Substitutions in an antibody Fv directed at a carboxypeptidase regulatory-like domain

The target was a carboxypeptidase regulatory-like domain-containing protein, with the sequence: MVIVHPYITDTFVSYKGDTIITRLSLAVLLEDDYTGEEPVGYVEVMYREGNQKAIKNLSGYYTFTDMAAGNNTVSVRSKMYYSLELSVNPFLLDPKDPVLEILLKPLPSYPFPANATLVRGLLSNPDMNLTGNVNIKAIEPGIETISDNMGEFVLYFRDVKNKKITIELKKNGASKTVETNLDEGKTISLGKIAFP

The starting heavy and light variable domains, numbered sequentially along each chain, were: VH: QVQLKQSGAELVRPGASVKLSCKASGYNFNRQSINWLKKRPGQGLEWIARISLKRDSVYYNENFKDKATLTAEKSSSNVYMQLSSLTSEDSAVYFCARFRLTDQNGALAVFPVWGTGTTVTVSS VL: DIVMTQSQKFMSTSGGDRVSITCKTSQNVLTQLAWFQQKPGQSPKLLIYSASYRHTGVSDRFTGSGSGTEFIFTISYAQSEDLADYFCHQYIATRLTFGAGTKLELK

Folding the sequences together gives this model.
């Protein structure tokens, strides 16, 4: 694949023996929140209205061409990260910089390295609607995540010197705190936590 | 997570230049997109410019192209904005702020992290 | 630029009442609109993003609604700590723009 410069509108891609004229509409750059690098595993980036999967170039951009003006839905799905959707009008982006930078948050299922510093927990309530999408924050280092649909969460820490942390759980006015030690290079499991 | 600390207040003469700093802390500084914004009393915030540390690129609001210059010093985790040819219209509070796209609750959450603000007063 | 208009520059409350603040946009911003709170001498605080989603830790007294070109921010039961400047912001375009704000004051 020829590397396409993401900042030039009306750019064409030319292969030896062919000339293909395409217009870059949007370039999506995905970042893994744990590593700061490209996502692990397969990530599906879709332009819904055009039923088009992004073309990932050698520079790591997920590109779309010939998107329409107006409302366009871009979705990002994977087994390793929380899914997201966004609405974009490419014609309102700067044609010299049609880039969206998206940070992907690891799911509890993410393959952390064995020496990762982690805190895991499972929120419990007879009403499962109360345990999903709960905001979880390690207050002292300011590190946060949310619980998944099953009430599970993972907090991941890099370059954090705190030895004792306070974990705040919040949703819809309900709040709860849990204190724990942070064990560098190891996983601390809080087990089941009743919430609210 | 990124925390943003800004330099202290500035009192400057018309026609001078001033350089404002925004120190980011957190493990992902080089992956940040830092924006600068201007706030005057009775007016809305104005977006000045964005620096993408991952892409080593700066994008300016055209209205500020000849006024502001953004630079970064990765070794110290600092982003700088220089304002030139100051007039009374440049008297304002200037904020740096992180633009961040996250998961389903915050994939397009804008500016969840703001600097402390720097007041610039241009004397008459 | 997408012009963000908050027609109400000031609003008064005697406490406990419902307050609604409007934001109109000169172009369709879909749902890519946020609401911020700013108290004197403080940095802005994100309250609502994507028109209707509350940011982490924001009280459920704050709600947002609307799409396209007209948006409403509501405080269901105004309290003294809610006295602040409230402004809308669109992020659908690269050139980010903000409303001039609506100041909530004590009656």
């Amino acid at each position: 694949m020829v590397i396409v410069h993401p900042y030039i509108t009306d750019t064409f891609v030319s292969y030896k023996g062919d000339t293909i004229i395409t217009r870059l509409s949007l370039a999506v750059l995905l970042e893994d929140d744990y590593t700061g690098e490209e996502p692990v595993g397969y990530v599906e980036v879709m332009y819904r209205e055009g039923n088009q999967k992004a073309i990932k170039n050698l520079s790591g951009y997920y590109t779309f061409t010939d998107m329409a003006a107006g409302n366009n839905t871009v979705s990002v799905r994977s087994k390793m990260y929380y899914s997201l959707e966004l609405s974009v009008n490419p014609f309102l982006l700067d044609p010299k910089d049609p880039v969206l930078e998206i940070l992907l948050k690891p799911l509890p299922s993410y393959p952390f390295p064995a020496n990762a510093t982690l805190v895991r927990g499972l929120l419990s309530n007879p009403d499962m609607n109360l345990t999903g999408n709960v905001n979880i924050k390690a207050i002292e280092p300011g590190i946060e995540t949310i619980s998944d649909n099953m009430g599970e969460f993972v907090l991941y820490f890099r370059d954090v010197k705190n030895k004792k942390i306070t974990i705040e759980l919040k949703k819809n006015g309900a709040s709860k705190t849990v204190e724990t030690n942070l064990d560098e290079g190891k996983t601390i499991s809080l087990g089941k936590i009743a919430f609210p | 997570q990124v925390q943003l600390k800004q330099s202290g207040a500035e009192l400057v003469r018309p026609g001078a230049s001033v350089k404002l700093s925004c120190k980011a802390s957190g493990y992902n500084f080089n992956r940040q997109s830092i924006n600068w914004l201007k706030k005057r009393p009775g007016q809305g915030l104005e977006w000045i410019a964005r620096i993408s540390l991952k892409r080593d690129s700066v994008y300016y609001n055209e209205n500020f192209k000849d006024k502001a210059t953004l630079t970064a010093e990765k070794s110290s985790s600092n982003v700088y904005m220089q304002l030139s040819s100051l007039t009374s219209e440049d008297s304002a509070v200037y904020f740096c702020a992180r633009f961040r796209l996250t998961d389903q609750n915050g994939a397009l959450a804008v500016f969840p992290v703001w600097g402390t603000g720097t007041t610039v007063t241009v004397s008459s | 630029d997408i012009v963000m208009t908050q027609s109400q520059k000031f609003m008064s409350t005697s406490g406990g009442d419902r307050v609604s603040i409007t934001c109109k946009t000169s172009q369709n911003v879909l749902t890519q609109l946020a609401w911020f709170q700013q108290k004197p001498g403080q940095s802005p605080k994100l309250l609502i993003y994507s028109a209707s989603y509350r940011h982490t830790g924001v009280s459920d007294r704050f709600t947002g609604s609307g799409s396209g070109t007209e948006f409403i921010f509501t405080i269901s039961y105004a309290q003294s700590e809610d006295l602040a400047d409230y402004f809308c912001h669109q992020y659908i375009a690269t050139r980010l723009t903000f409303g001039a704000g609506t100041k909530l004051e004590l009656k």

Every structure and binding outcome described here was computed, not measured.

The first variant combined heavy R100G and L108F: a worse binder, by prediction, than the starting design. Heavy Arg100 had rested against target Leu103, and heavy Leu108 against target Leu86, but neither replacement kept a stable contact. The Fv shifted, and heavy Tyr27 lost its hydrogen bond to the backbone of target Asp33. Packing against these strand leucines probably helped to seat the binder, and the starting design remained the incumbent.

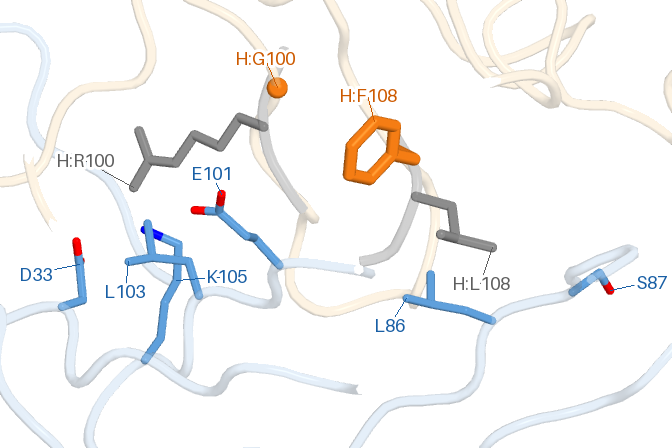
Heavy R100G and L108F, with old side chains in gray, new in orange, and target residues including Leu86 and Leu103 in blue. In every panel, a dashed line is a polar contact in that particular model; the text follows the consensus of the predictions, so the two can differ.

For light H55Y, the model expected binding to hold. The histidine had made no lasting contact, and the tyrosine only grazed target Glu144. Heavy Gln104 settled against target Ile146 without evident benefit, and the substitution was not kept.

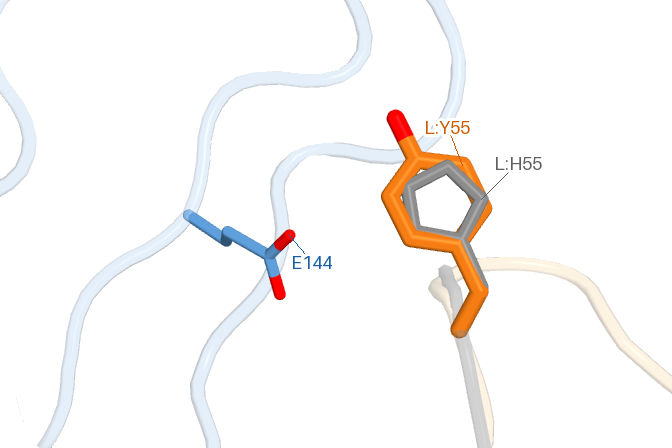
Light H55Y near target Glu144, with the old binder superimposed on the new pose.

The heavy Y27H and light T56I substitutions were predicted to spare affinity for the target. Heavy His27 gave up the hydrogen bond to target Asp33 but lay against target Arg158 and Asp159. Light Ile56 packed against target Lys137, whereas the threonine had merely brushed target Asn135 and Glu144. These exchanges may have balanced, and the incumbent stood.

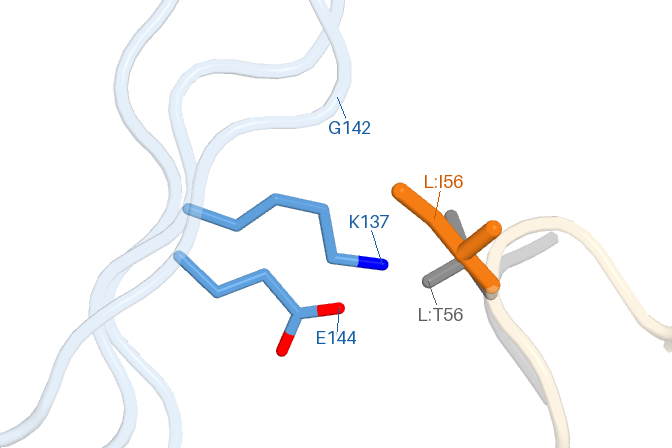
Light T56I near target Lys137 and Glu144, with the old binder superimposed on the new pose.

As a result of heavy R100A and light T56E, much of the predicted affinity was lost. The variant could not be placed reliably on the target, so no new contacts could explain the result. Alanine lacked the long side chain that had reached target Leu103, and glutamate may have been repelled by target Glu144, but neither cause was isolated. Both substitutions were discarded.

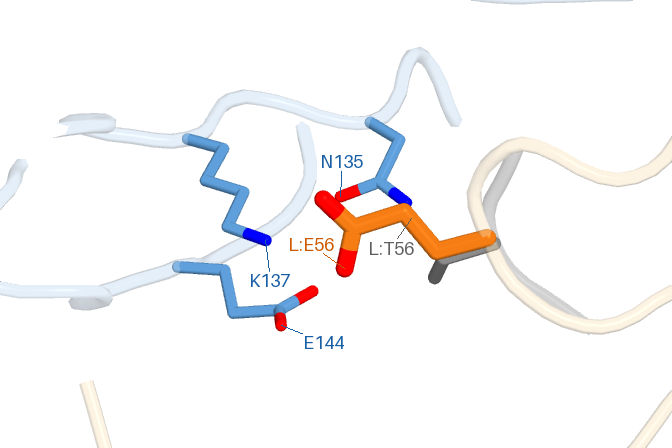
Light T56E near target Asn135, Lys137 and Glu144, with the variant superimposed on the earlier design's pose.

Modelled affinity after light L30N was essentially unchanged. The leucine had touched target Asn71 and Ser87, and the asparagine retained only the former. Heavy Arg31 gained a salt bridge to target Asp33, while losses included the hydrogen bond from light Gln32 to the backbone of target Ser87. The starting design was retained.

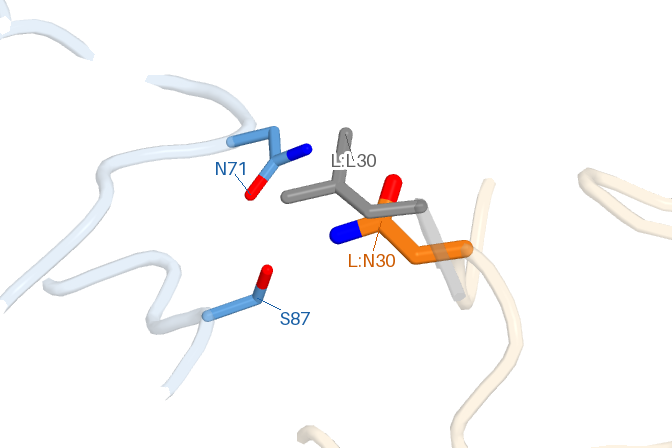
Light L30N beside target Asn71 and Ser87.

Heavy A107W with light T94H gave no appreciable change in predicted binding. Where the alanine had made no stable contact, the tryptophan spread across target Lys105, Glu144, Thr145 and Ile146. Light His94 preserved the threonine's hydrogen bonds to the backbone of target Leu92 and Asp94, and also reached target Pro98 and Val99. Heavy Tyr27 lost its bond to target Asp33, but the contacts did not clearly explain why a broader interface brought no advantage. Neither substitution was adopted.

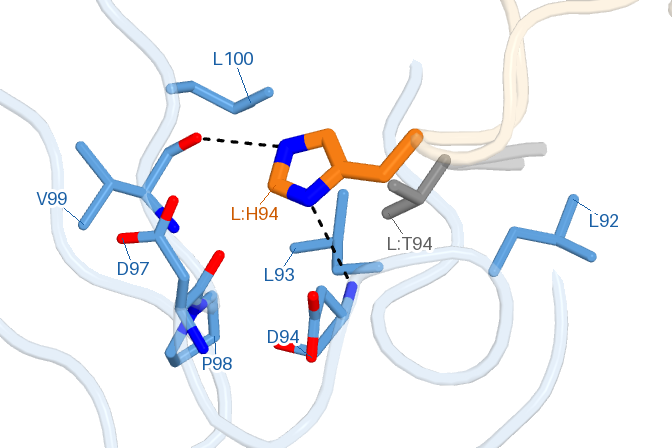
Light T94H with target Leu92, Asp94, Pro98 and Val99.

For heavy S52N and L108F, the model expected binding to fall. Heavy Ser52 had hydrogen-bonded to target Glu101, which the asparagine scarcely reached, and heavy Lys54 left target Leu29. Heavy Phe108 still met target Leu86. The missing hydrogen bond was a plausible cause, although phenylalanine had now appeared in two unfavourable variants and could not be cleared. The pair was set aside.

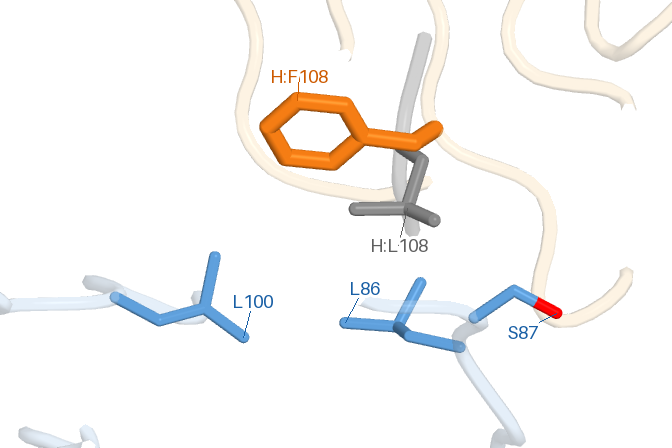
Heavy L108F with target Leu86, Ser87 and Leu100.

The heavy Q104R and N105G substitutions were predicted to boost affinity for the target. Both original residues had only skimmed the surface around target Ile146. Heavy Arg104 now hydrogen-bonded to target Asn135, heavy Gly105 stayed marginal, and heavy Thr102 came to rest on target Leu103. The reach of arginine and the flexibility of glycine may together have improved the fit of CDR-H3. This variant became the incumbent.

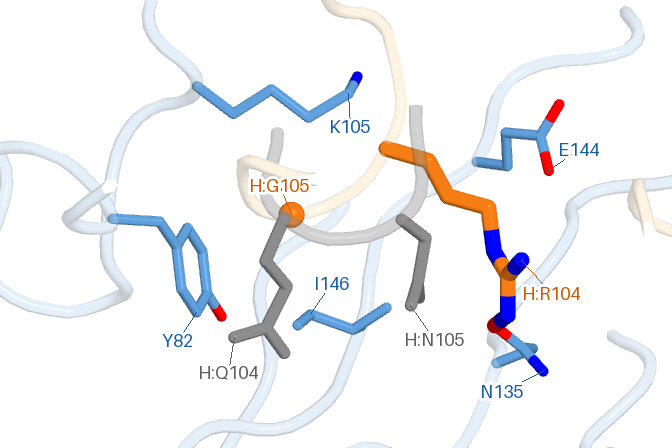
Heavy Q104R and N105G near target Asn135 and Ile146, with the old binder superimposed on the new pose.

As a result of heavy G106A and light T56I, computed affinity was lost. In the incumbent, light Thr56 hydrogen-bonded to target Glu144; isoleucine, lacking a hydroxyl, kept only the packing against target Lys137. Heavy residue 106 made no stable contact in either form, yet the pose moved, separating heavy Thr102 from target Leu103 and heavy Leu108 from target Leu86. Either the lost bond or a stiffer loop could have been responsible, and the variant was dropped.

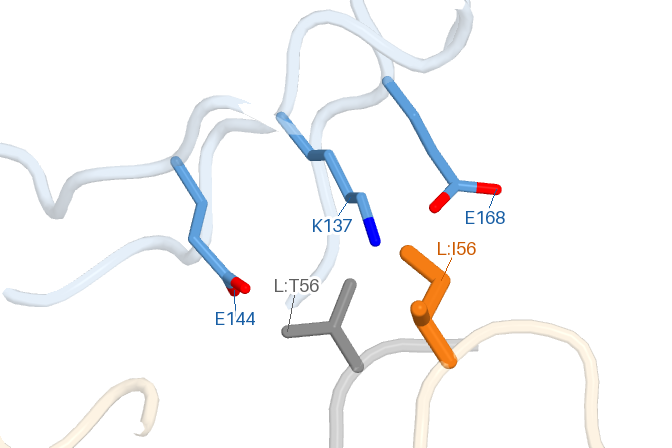
Light T56I with target Lys137, Glu144 and Glu168.

Predicted affinity after light L30N, now made alongside the inherited heavy Arg104 and Gly105, was greatly improved. This time the asparagine stayed against target Ser87 and released target Asn71, which hydrogen-bonded to light Asn28. Heavy Gly106 formed a main-chain hydrogen bond with target Glu85, and heavy Leu108 reached target Leu84, although heavy Arg50 lost its salt bridge to target Asp97. Because the same substitution had earlier been neutral, its benefit apparently depended on the altered CDR-H3, which perhaps could now approach the target strand more closely. It was carried forward.

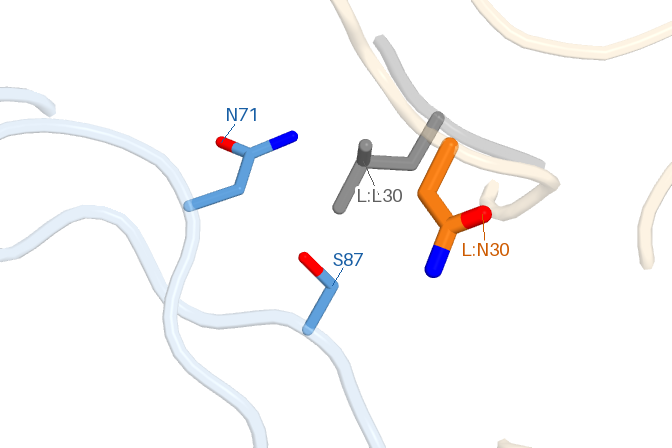
Light L30N shown with target Asn71 and Ser87.

Heavy G105Y with G106R made a worse binder in the model. The tyrosine found target Asn135, but the arginine had no lasting contact, and the main-chain bond to target Glu85 disappeared, as did the packing of heavy Leu108 on target Leu84. New polar contacts elsewhere did not compensate. One or both glycines probably allowed a conformation that bulky residues disfavoured, and both were retained.

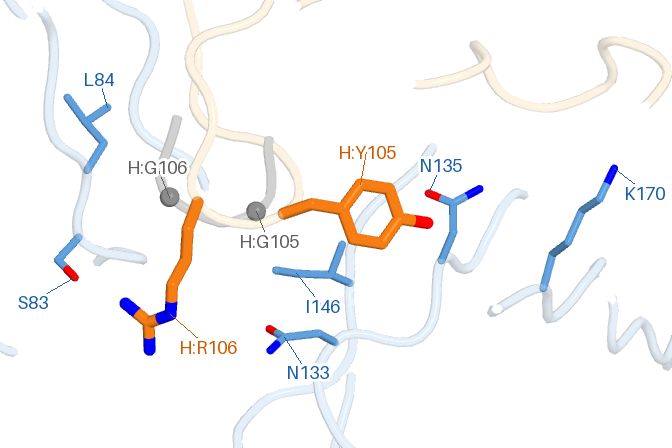
Heavy G105Y and G106R with target Leu84, Asn133, Asn135 and Ile146.

For heavy R55K and D103N, the model expected binding to rise. Heavy Lys55 kept the salt bridge to target Asp97, relinquished that to target Glu101, and lay against target Tyr61. Heavy Asn103 preserved the aspartate's packing on target Leu84, added a hydrogen bond to the backbone of target Ser83, and bonded through its own backbone to target Lys105. Heavy Arg50 also regained target Asp97, while heavy Arg104 left target Asn135. A neutral amide may have suited this close approach better than a carboxylate, although neither substitution was tested alone. The pair entered the incumbent.

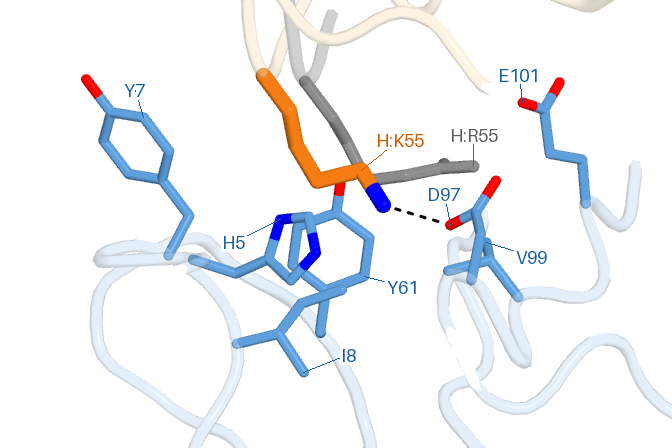
Heavy R55K with target Tyr61, Asp97, Val99 and Glu101.

The heavy R98K substitution was predicted to spare affinity. The salt bridge from this position moved from target Glu31 to target Glu101, suggesting that either cation could find a partner on this acidic surface. The incumbent kept its arginine.

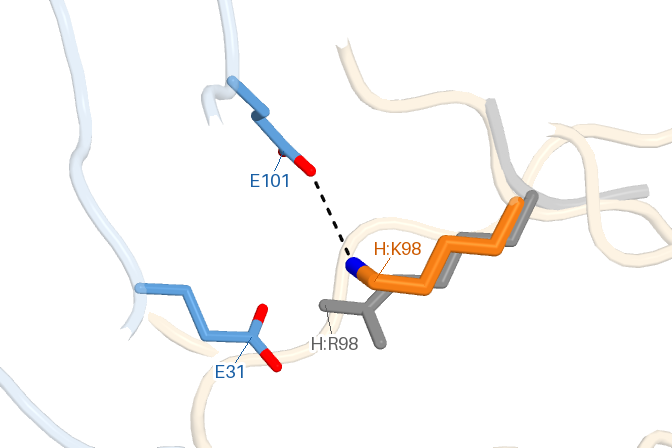
Heavy R98K with target Glu31 and Glu101.

As a result of heavy T102A, modelled affinity was lost. The threonine had hydrogen-bonded to the backbone of target Leu103, whereas alanine made only glancing contact with target Leu84 and Leu103. Neighbouring heavy Asn103 also lost its hold on target Leu84 and Lys105. The hydroxyl therefore seemed to anchor this stretch of the loop, and threonine was kept.

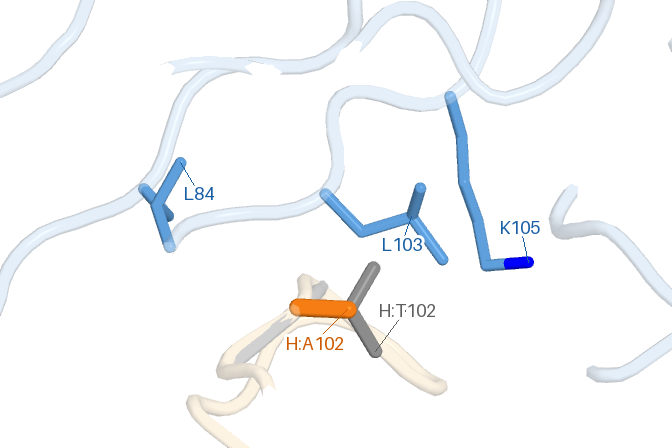
Heavy T102A with target Leu84, Leu103 and Lys105.

The best design carried heavy R55K, D103N, Q104R and N105G with light L30N, and was predicted to bind far better than the starting Fv, through a confidently modelled interface. Its sequence was: VH: QVQLKQSGAELVRPGASVKLSCKASGYNFNRQSINWLKKRPGQGLEWIARISLKKDSVYYNENFKDKATLTAEKSSSNVYMQLSSLTSEDSAVYFCARFRLTNRGGALAVFPVWGTGTTVTVSS VL: DIVMTQSQKFMSTSGGDRVSITCKTSQNVNTQLAWFQQKPGQSPKLLIYSASYRHTGVSDRFTGSGSGTEFIFTISYAQSEDLADYFCHQYIATRLTFGAGTKLELK

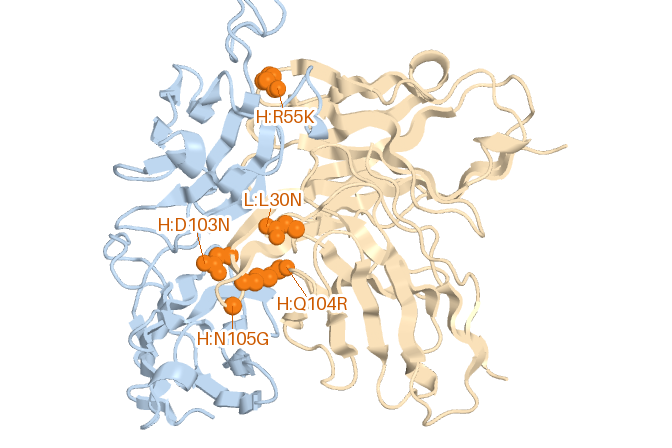
The final complex, with the target in pale blue, the binder in pale orange, and side chains that differ from the start as orange spheres.

Overall, the predictions favoured a CDR-H3 fitted closely to the target's strands. Heavy Leu101 paired through its backbone with target Glu101 and Leu103, while small, neutral polar side chains at heavy 102 and 103 bonded to the target's main chain. Hydrophobic heavy Leu108 and Phe111 covered target Leu86 and Leu103. Glycines were preferred at heavy 105 and 106, with arginine at heavy 104 facing target Glu144 and, in that setting, asparagine at light 30. Around this core, basic residues at heavy 50 and 55 met target Asp97, those at heavy 98 and 100 met target Glu31, and CDR-L3 held target Leu92 through Asp94.

The predictions argued against removing the hydroxyl at heavy 102. On the weaker evidence of paired substitutions, they also disfavoured shortening heavy Arg100, enlarging the loop glycines, replacing heavy Ser52 with asparagine, and placing phenylalanine at heavy 108 or glutamate at light 56. Backbone hydrogen bonding and complementary charge appeared to suit this target better than added aromatic bulk.